# Substitutions in a nanobody against a DUF6881 domain-containing protein

The target is a DUF6881 domain-containing protein from Caulobacteraceae.

Target sequence: MRYVRARWPELEVPEGQPLWLLYELDDAADAVTRSVDLFPDGSVARNSIEIEERNGTPCPSLIDLSLAEGFADADLIEISSAEFEAAWAKGMDRPFWSAG

Starting nanobody, numbered sequentially along the chain: QVQLVESGGGSVQAGGSLRLSCAASGRTFSRLLMAWFRQAPGKERENVAVITARGRRIYYAESVKGRFTISRDNAKNTVYLQMNSLKPEDTAVYYCAALDELDLLISYNPEYAYWGQGTQVTVSS

Predicted structure:
Amino acid sequence: MRYVRARWPELEVPEGQPLWLLYELDDAADAVTRSVDLFPDGSVARNSIEIEERNGTPCPSLIDLSLAEGFADADLIEISSAEFEAAWAKGMDRPFWSAG
Amino acid sequence: QVQLVESGGGSVQAGGSLRLSCAASGRTFSRLLMAWFRQAPGKERENVAVITARGRRIYYAESVKGRFTISRDNAKNTVYLQMNSLKPEDTAVYYCAALDELDLLISYNPEYAYWGQGTQVTVSS
Repeated sequence: MRYVRARWPELEVPEGQPLWLLYELDDAADAVTRSVDLFPDGSVARNSIEIEERNGTPCPSLIDLSLAEGFADADLIEISSAEFEAAWAKGMDRPFWSAG
Repeated sequence: QVQLVESGGGSVQAGGSLRLSCAASGRTFSRLLMAWFRQAPGKERENVAVITARGRRIYYAESVKGRFTISRDNAKNTVYLQMNSLKPEDTAVYYCAALDELDLLISYNPEYAYWGQGTQVTVSS
């Protein structure tokens, strides 16, 4: 597993969008497996496919693109597993997108 | 920009089948999460089925599970909805919708950006 963070790409963060986006990457599966969103107001949300399905969401929101395509234009900063897990532990379980 | 055009709607008796198609224009079809929605008279529009860009995840509304099948052909820029065992309550205008999966990486709660004009499906008793 690799752990990364990215900042919202524009200087001004739109209402309701995260300032920092943290990802757990599985290079063998070519997939994002978990995410943590850090909001400007200090709130933290977390997501995974299990969280999406447990809440009865019709479609999990984690991407179905290759990591190369999904992150081609992203300025990724590597972080430790400990940093990721600390943010994950603070997160509220919620899907960050609904299909319907 | 992406434009979506539905086809394959029509009238059928209960128990029958129809296959809807949604043709997409544009270069980004292989990045698009595709969905079918429907809206019956006097009801809110509801999600029917979703297929992710590479097809690794597929979801159905409970009311259609086991009867409807969503699929996609990325070489033809087309998504399909095979509707079997149709019931009168499936009568609705069916809409194809899409969003760019890059938006799922960076946007919290993104919306479907592209919508077709709809195709009518009528199921009679």

Every structure and every effect on binding described below was computed; none of it was measured in the lab.

## Leu104→Gly + Leu105→Met

Both residues sit in CDR3. In the baseline, Leu104 packed against target Ser61 and Trp97, while Leu105 lay against Ile63, Gly70 and Phe71 and made a backbone hydrogen bond to Tyr23. Computed binding stayed about level, so the baseline was kept. Gly104 kept only light contact with the target, and Met105 held on to Ile63 and Phe71. Nearby, binder Ile106 picked up Trp8 and Leu21, and Tyr108 exchanged a hydrogen bond with Arg94 for one with Asp37. Methionine is still nonpolar, and the new Ile106 contacts may have offset what glycine gave up.

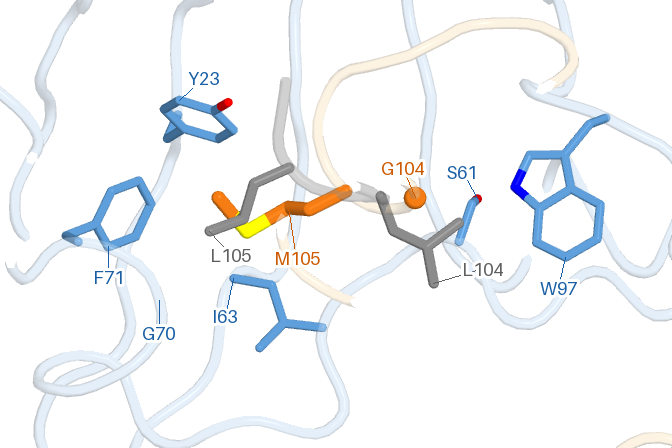
Leu104→Gly and Leu105→Met with target residues Tyr23, Ser61, Ile63, Gly70, Phe71 and Trp97; old side chains are gray, new ones orange and target residues blue. The close-ups each come from a single predicted structure, whose polar contacts are dashed; only those that persist from model to model count as bonds in the text.

## Leu104→Val

This mutant changed position 104 alone, where leucine touched target Ser61 and Trp97. The prediction put it roughly even with the baseline, which stayed in place. Val104 packed on Ile63 instead. One modest nonpolar side chain had replaced another, which probably explains the small effect.

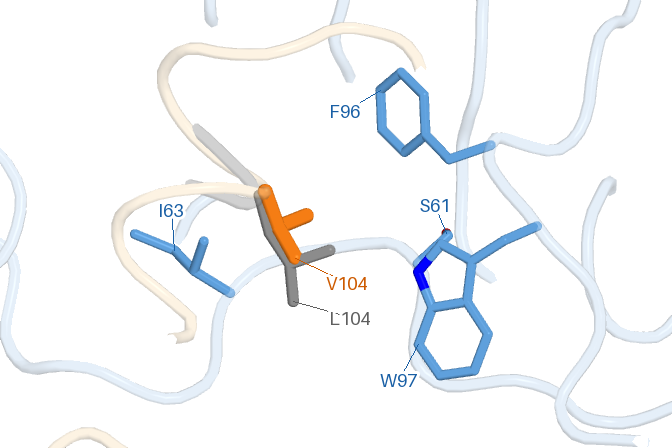
Leu104→Val with target residues Ser61, Ile63, Phe96 and Trp97.

## Arg56→Tyr + Leu99→Phe + Leu104→Ile

Arg56, in CDR2, formed a salt bridge with target Asp64 and also reached it with a backbone hydrogen bond. Leu99 and Leu104, both in CDR3, packed on Trp97, and Leu104 also met Ser61. The triple mutant came out behind in the prediction and was dropped. The model gave no reliable placement for it, so its new contacts can't be read. Tyrosine carries no positive charge to pair with Asp64, a plausible cause, but the three substitutions were never separated.

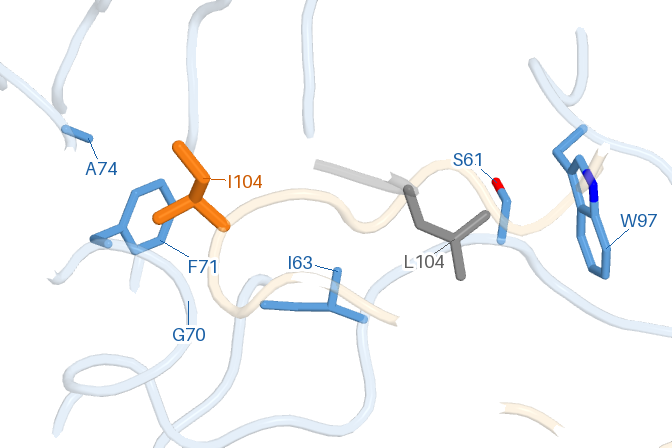
Leu104→Ile, laid onto the earlier design's pose, with target residues Ser61, Ile63, Gly70, Phe71, Ala74 and Trp97.

## Arg54→Asn + Leu102→Ile + Tyr112→Phe

Arg54, in CDR2, bridged target Asp30 and Asp64, and its side chain also hydrogen-bonded to the backbone of Asp64 and Leu65. In CDR3, Leu102 packed on Leu65 and Gly70, while Tyr112 packed on Trp97 and Ala99 and hydrogen-bonded to the backbone of Ala99. These substitutions were together predicted to destabilize the complex strongly, and the baseline stood. Again the pose was too uncertain to interpret. Asparagine is shorter and uncharged, so the missing salt bridges are a likely contributor, though not a proven one.

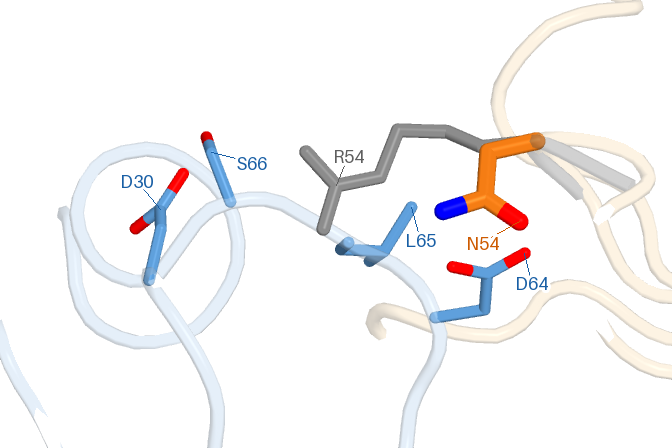
Arg54→Asn, laid onto the earlier design's pose, with target residues Asp30, Asp64, Leu65 and Ser66.

## Ala53→Arg

Ala53, in CDR2, made only slight contact with target Asp64 and Leu65. With arginine there, computed binding went down clearly, and the substitution was not kept. The mutant's interface was not modelled with confidence. A positive charge near Asp64 might sound attractive, but arginine is far larger than alanine, and lack of room is one possible explanation.

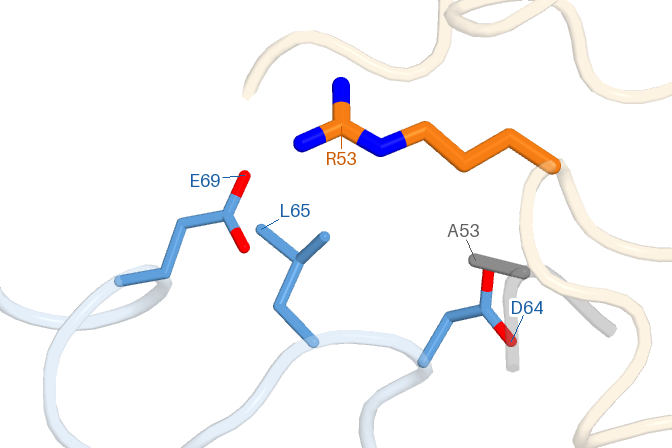
Ala53→Arg with target residues Asp64, Leu65 and Glu69.

## Arg54→Lys + Arg56→Asp

Both CDR2 arginines formed salt bridges with target Asp64, and Arg54 also paired with Asp30. This double mutant showed a large predicted loss and left the baseline unchanged. No dependable contacts emerged for either new residue. Aspartate at 56 puts a negative charge where the target is already negative, so repulsion is a reasonable inference, but this mutant alone can't divide the blame.

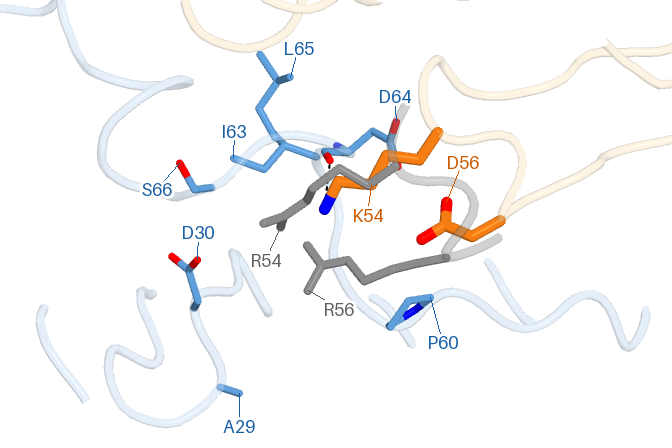
Arg54→Lys and Arg56→Asp with target residues Ala29, Asp30, Pro60, Ile63, Asp64, Leu65 and Ser66.

## Pro110→Leu

Pro110, in CDR3, packed on target Trp97. The leucine mutant was predicted to bind more tightly, by a clear margin, and became the new baseline. Leu110 stayed against Trp97, while binder Ile106 gained contact with Trp8. Leucine's flexible nonpolar side chain may suit the aromatic surface better than proline did.

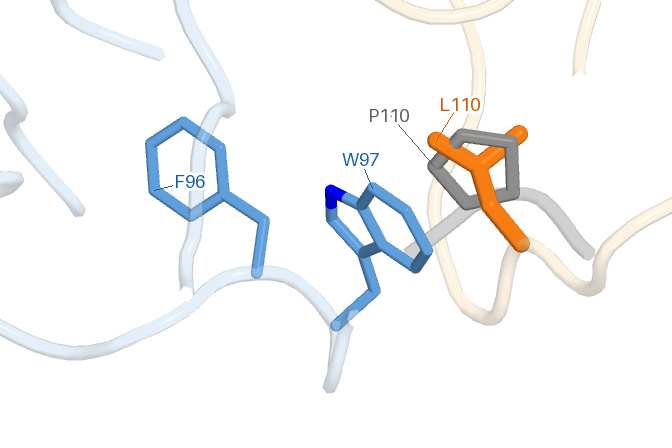
Pro110→Leu with target residues Phe96 and Trp97.

## Arg54→Lys

Here the lysine was tested by itself, on the Leu110 baseline. Arg54 now paired with target Asp30, packed on Asp64 and Leu65, and made a backbone hydrogen bond to Asp64. The mutant was predicted to bind more weakly, a plain loss, so arginine remained. Lys54 kept the packing and the backbone bond, but its salt bridge moved to Glu69. Around it, Gly55 lost its backbone bond to Asp64, and Glu101 lost its side-chain bond to that residue's backbone. Positive charge alone was apparently not enough; arginine can form more hydrogen bonds than lysine.

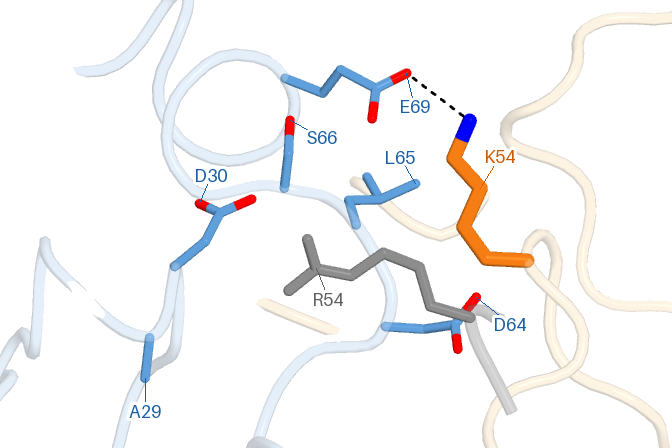
Arg54→Lys with target residues Ala29, Asp30, Asp64, Leu65, Ser66 and Glu69.

## Arg56→Asn

Arg56 made a salt bridge and a backbone hydrogen bond to target Asp64, and its side chain hydrogen-bonded to the backbone of Ala29 and Asp30. Asparagine in its place was predicted to destabilize the complex severely, and the baseline held. The model offered no trustworthy pose for the mutant. Asparagine is polar but neutral, so it can't replace the charge pairing, and this time no other substitution was involved.

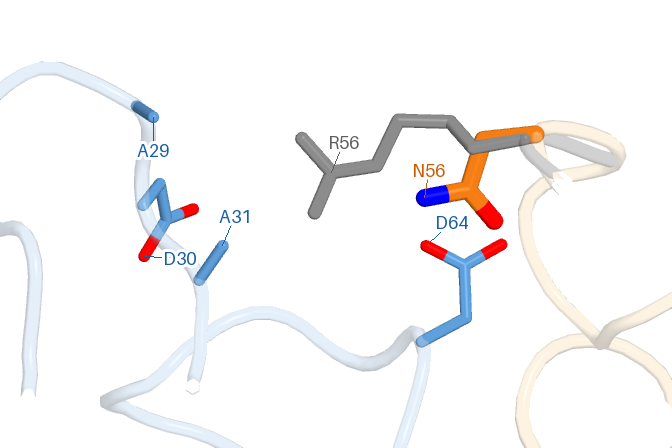
Arg56→Asn, laid onto the earlier design's pose, with target residues Ala29, Asp30, Ala31 and Asp64.

## Leu102→Lys + Ile106→Ser + Tyr112→Phe

All three positions are in CDR3. Leu102 packed on target Leu65 and Gly70, Ile106 on Trp8, Pro9 and Leu21, and Tyr112 on Trp97 and Ala99, with a side-chain hydrogen bond to the backbone of Ala99. Computed binding went down, and none of the three was carried forward. Lys102 found a salt bridge with Asp73, Ser106 touched only Trp8, and Phe112 kept its packing without the hydrogen bond. The reduced nonpolar contact probably cost more than the new salt bridge returned, but the individual shares are unknown.

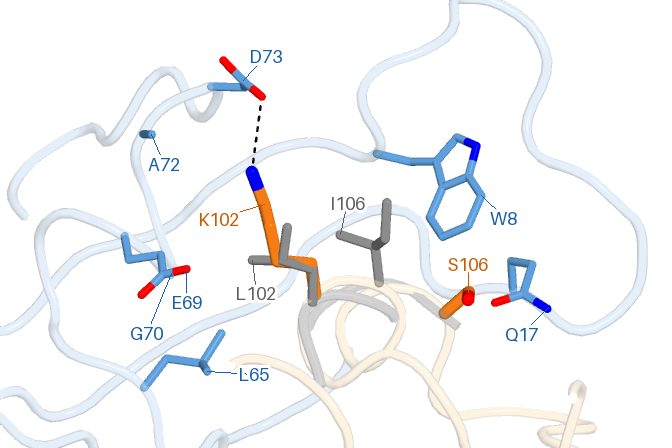
Leu102→Lys and Ile106→Ser with target residues Trp8, Gln17, Leu65, Glu69, Gly70, Ala72 and Asp73.

## Thr52→Glu + Asn109→His

Thr52, in CDR2, hydrogen-bonded to target Asp64 and packed on it. Asn109, in CDR3, had slight contact with Phe96. The double mutant came out far behind in the prediction and was discarded, with no clear placement for either new side chain. Glutamate beside Asp64 brings two negative charges together, which could well account for much of the loss, though histidine's part was not isolated.

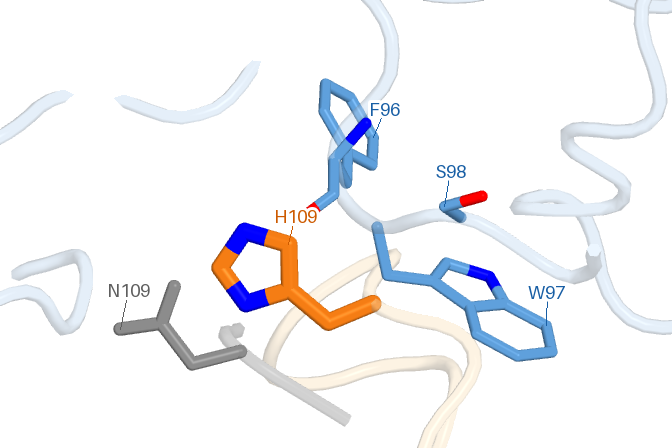
Asn109→His, laid onto the earlier design's pose, with target residues Phe96, Trp97 and Ser98.

## Ser107→Pro + Tyr112→Trp

Ser107, in CDR3, only brushed target Trp8 and Gln17, whereas Tyr112 packed on Trp97 and Ala99 and hydrogen-bonded to the backbone of Ala99. Together the substitutions gave a clear predicted gain, and both joined the baseline. Pro107 packed on Pro18, Leu21 and Phe96 and made a backbone hydrogen bond to Gln17. Trp112 reproduced tyrosine's listed contacts. The added nonpolar contact at 107 is the visible difference, but the pair was not tested apart.

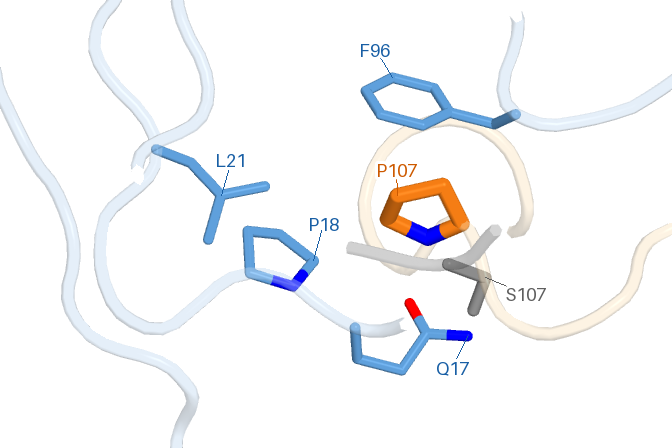
Ser107→Pro with target residues Gln17, Pro18, Leu21 and Phe96.

## Leu104→Val + Ile106→Arg

Leu104 packed on target Ser61, Ile63 and Trp97, and Ile106 on Trp8. This mutant was predicted to bind much more weakly, so the baseline stayed. Val104 kept Ser61 and Ile63, and Arg106 still touched Trp8, but binder Tyr59 lost Glu52 and Glu53, and Pro107 lost Pro18. Because valine at 104 had been nearly neutral on the original baseline, the charged arginine in a nonpolar area is the likelier culprit.

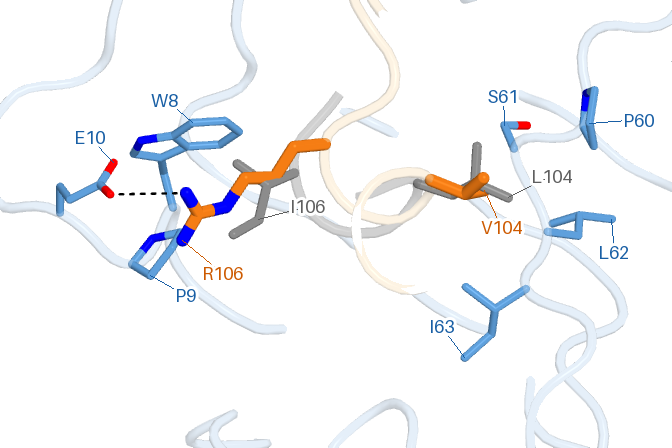
Leu104→Val and Ile106→Arg with target residues Trp8, Pro9, Glu10, Pro60, Ser61, Leu62 and Ile63.

## Leu33→Ala + Leu99→Ile + Ile106→Pro

Leu33, in CDR1, packed on target Pro60 and Trp97; Leu99 also met Trp97, and Ile106 met Trp8. The triple mutant came out clearly ahead in the prediction, and all three substitutions were carried forward. Ala33 had no steady target contact, Ile99 stayed on Trp97, and Pro106 covered Trp8, Pro9 and Leu21. Binder Val50 also gained Pro60. Broader nonpolar contact around 106 may have outweighed the loss at 33, but no single substitution can claim the gain.

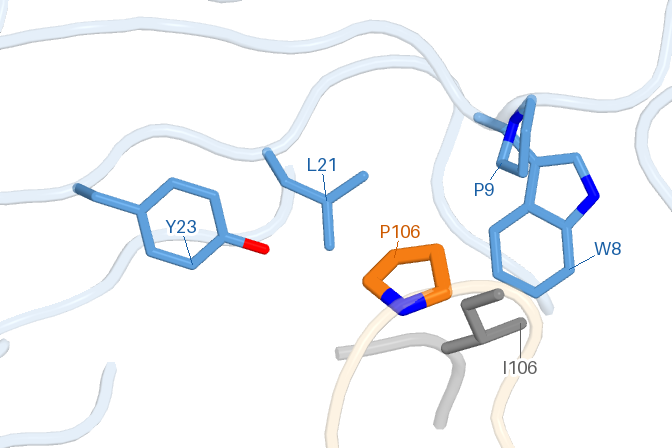
Ile106→Pro with target residues Trp8, Pro9, Leu21 and Tyr23.

## Ala53→His + Arg54→Leu + Trp112→Asp

Ala53 had slight contact with target Asp64 and Leu65, Arg54 held its salt bridges to Asp30 and Asp64, and Trp112 packed on Trp97 and Ala99. The combination brought a large predicted loss and was rejected, without a readable new interface. Leucine removes a positive charge facing acidic residues, and aspartate replaces an aromatic with a charge; either could have contributed.

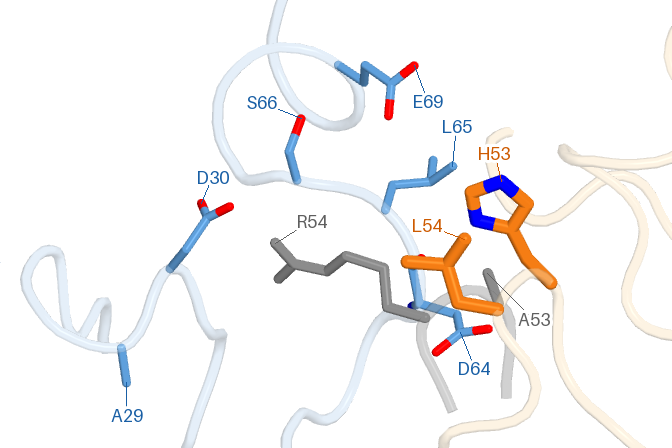
Arg54→Leu and Ala53→His with target residues Ala29, Asp30, Asp64, Leu65, Ser66 and Glu69.

## Arg57→Glu + Leu105→Lys

Arg57, in CDR2, packed on target Ile49, formed a salt bridge with Glu52 and hydrogen-bonded through its side chain to the backbone of Leu62. Leu105 packed on Tyr23, Ile63, Gly70 and Phe71. Computed binding went down sharply, and the baseline was retained. Glu57 touched Ile49 and Pro60 but had no salt bridge, and Lys105 found no steady contact. Like charges near Glu52 and a charged side chain in a nonpolar pocket both fit the result.

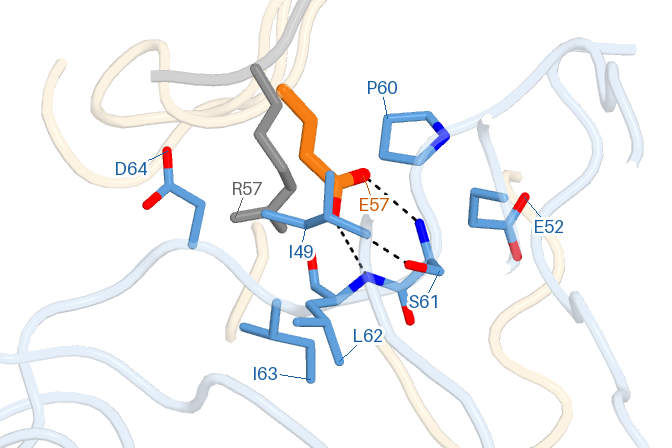
Arg57→Glu with target residues Ile49, Glu52, Pro60, Ser61, Leu62, Ile63 and Asp64.

## Gly55→Leu + Tyr59→Leu + Tyr108→Glu

In CDR2, Gly55 made a backbone hydrogen bond to target Asp64, and Tyr59 hydrogen-bonded to Glu52 while packing on Glu52 and Glu53. In CDR3, Tyr108 packed on Trp8 and Pro18 and hydrogen-bonded to Asp37. The mutant was predicted to destabilize the complex strongly, and it was not adopted. Its contacts could not be resolved. Glutamate near Asp37 invites repulsion, and leucine can't replace tyrosine's hydrogen bond, but the contributions remain mixed.

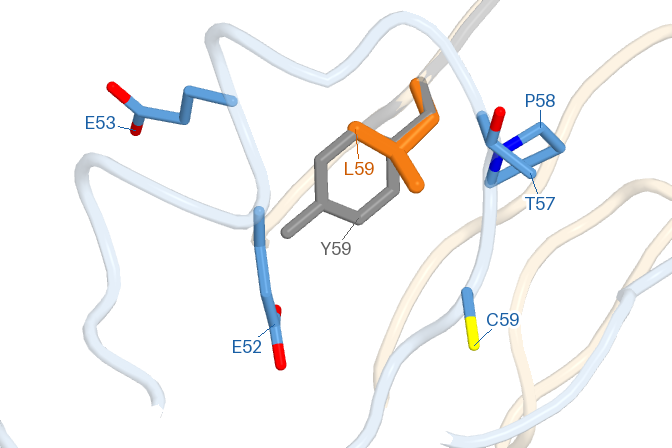
Tyr59→Leu, laid onto the earlier design's pose, with target residues Glu52, Glu53, Thr57, Pro58 and Cys59.

## The final design

The best design overall was the last baseline, carrying Leu33→Ala, Leu99→Ile, Ile106→Pro, Ser107→Pro, Pro110→Leu and Tyr112→Trp. It is predicted to bind far more tightly than the starting nanobody.

Final nanobody: QVQLVESGGGSVQAGGSLRLSCAASGRTFSRLAMAWFRQAPGKERENVAVITARGRRIYYAESVKGRFTISRDNAKNTVYLQMNSLKPEDTAVYYCAAIDELDLLPPYNLEWAYWGQGTQVTVSS

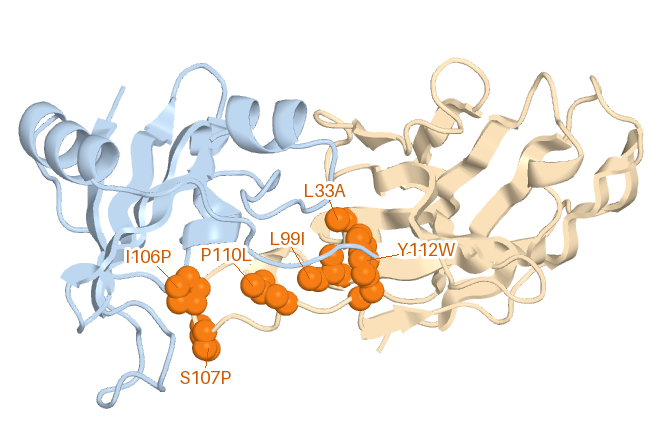
The whole final complex, with the target pale blue, the binder pale orange and the side chains that differ from the start shown as orange spheres.

## What this target wants from a binder

The predictions favor a positively charged CDR2 facing the target's acidic residues. Arg54 and Arg56 carry that side, meeting Asp30 and Asp64. Every replacement tried at either position was in a losing mutant, including lysine alone at 54 and asparagine alone at 56. Arg57 probably belongs with them through Glu52, though its only test was shared. Position 53 seems to want something small, since arginine alone hurt there. Negative charge at 52, 56 or 57 is best avoided, although each of those tests included another substitution.

CDR3 calls for a different chemistry. The predictions favor nonpolar side chains against Trp97, Trp8, Pro9 and Leu21: leucine at 110 has the clearest support, while proline at 106 and 107 and isoleucine at 99 gained only in combinations. An aromatic at 112 fits Trp97 and Ala99, with tryptophan in a winning pair, whereas phenylalanine appeared only in losing groups. Position 104 is forgiving, as valine alone changed little. Position 105 tolerated methionine, but lysine there was part of a heavy loss. Serine or arginine at 106 and aspartate at 112 also came with losses, so polar or charged residues look risky on this nonpolar side.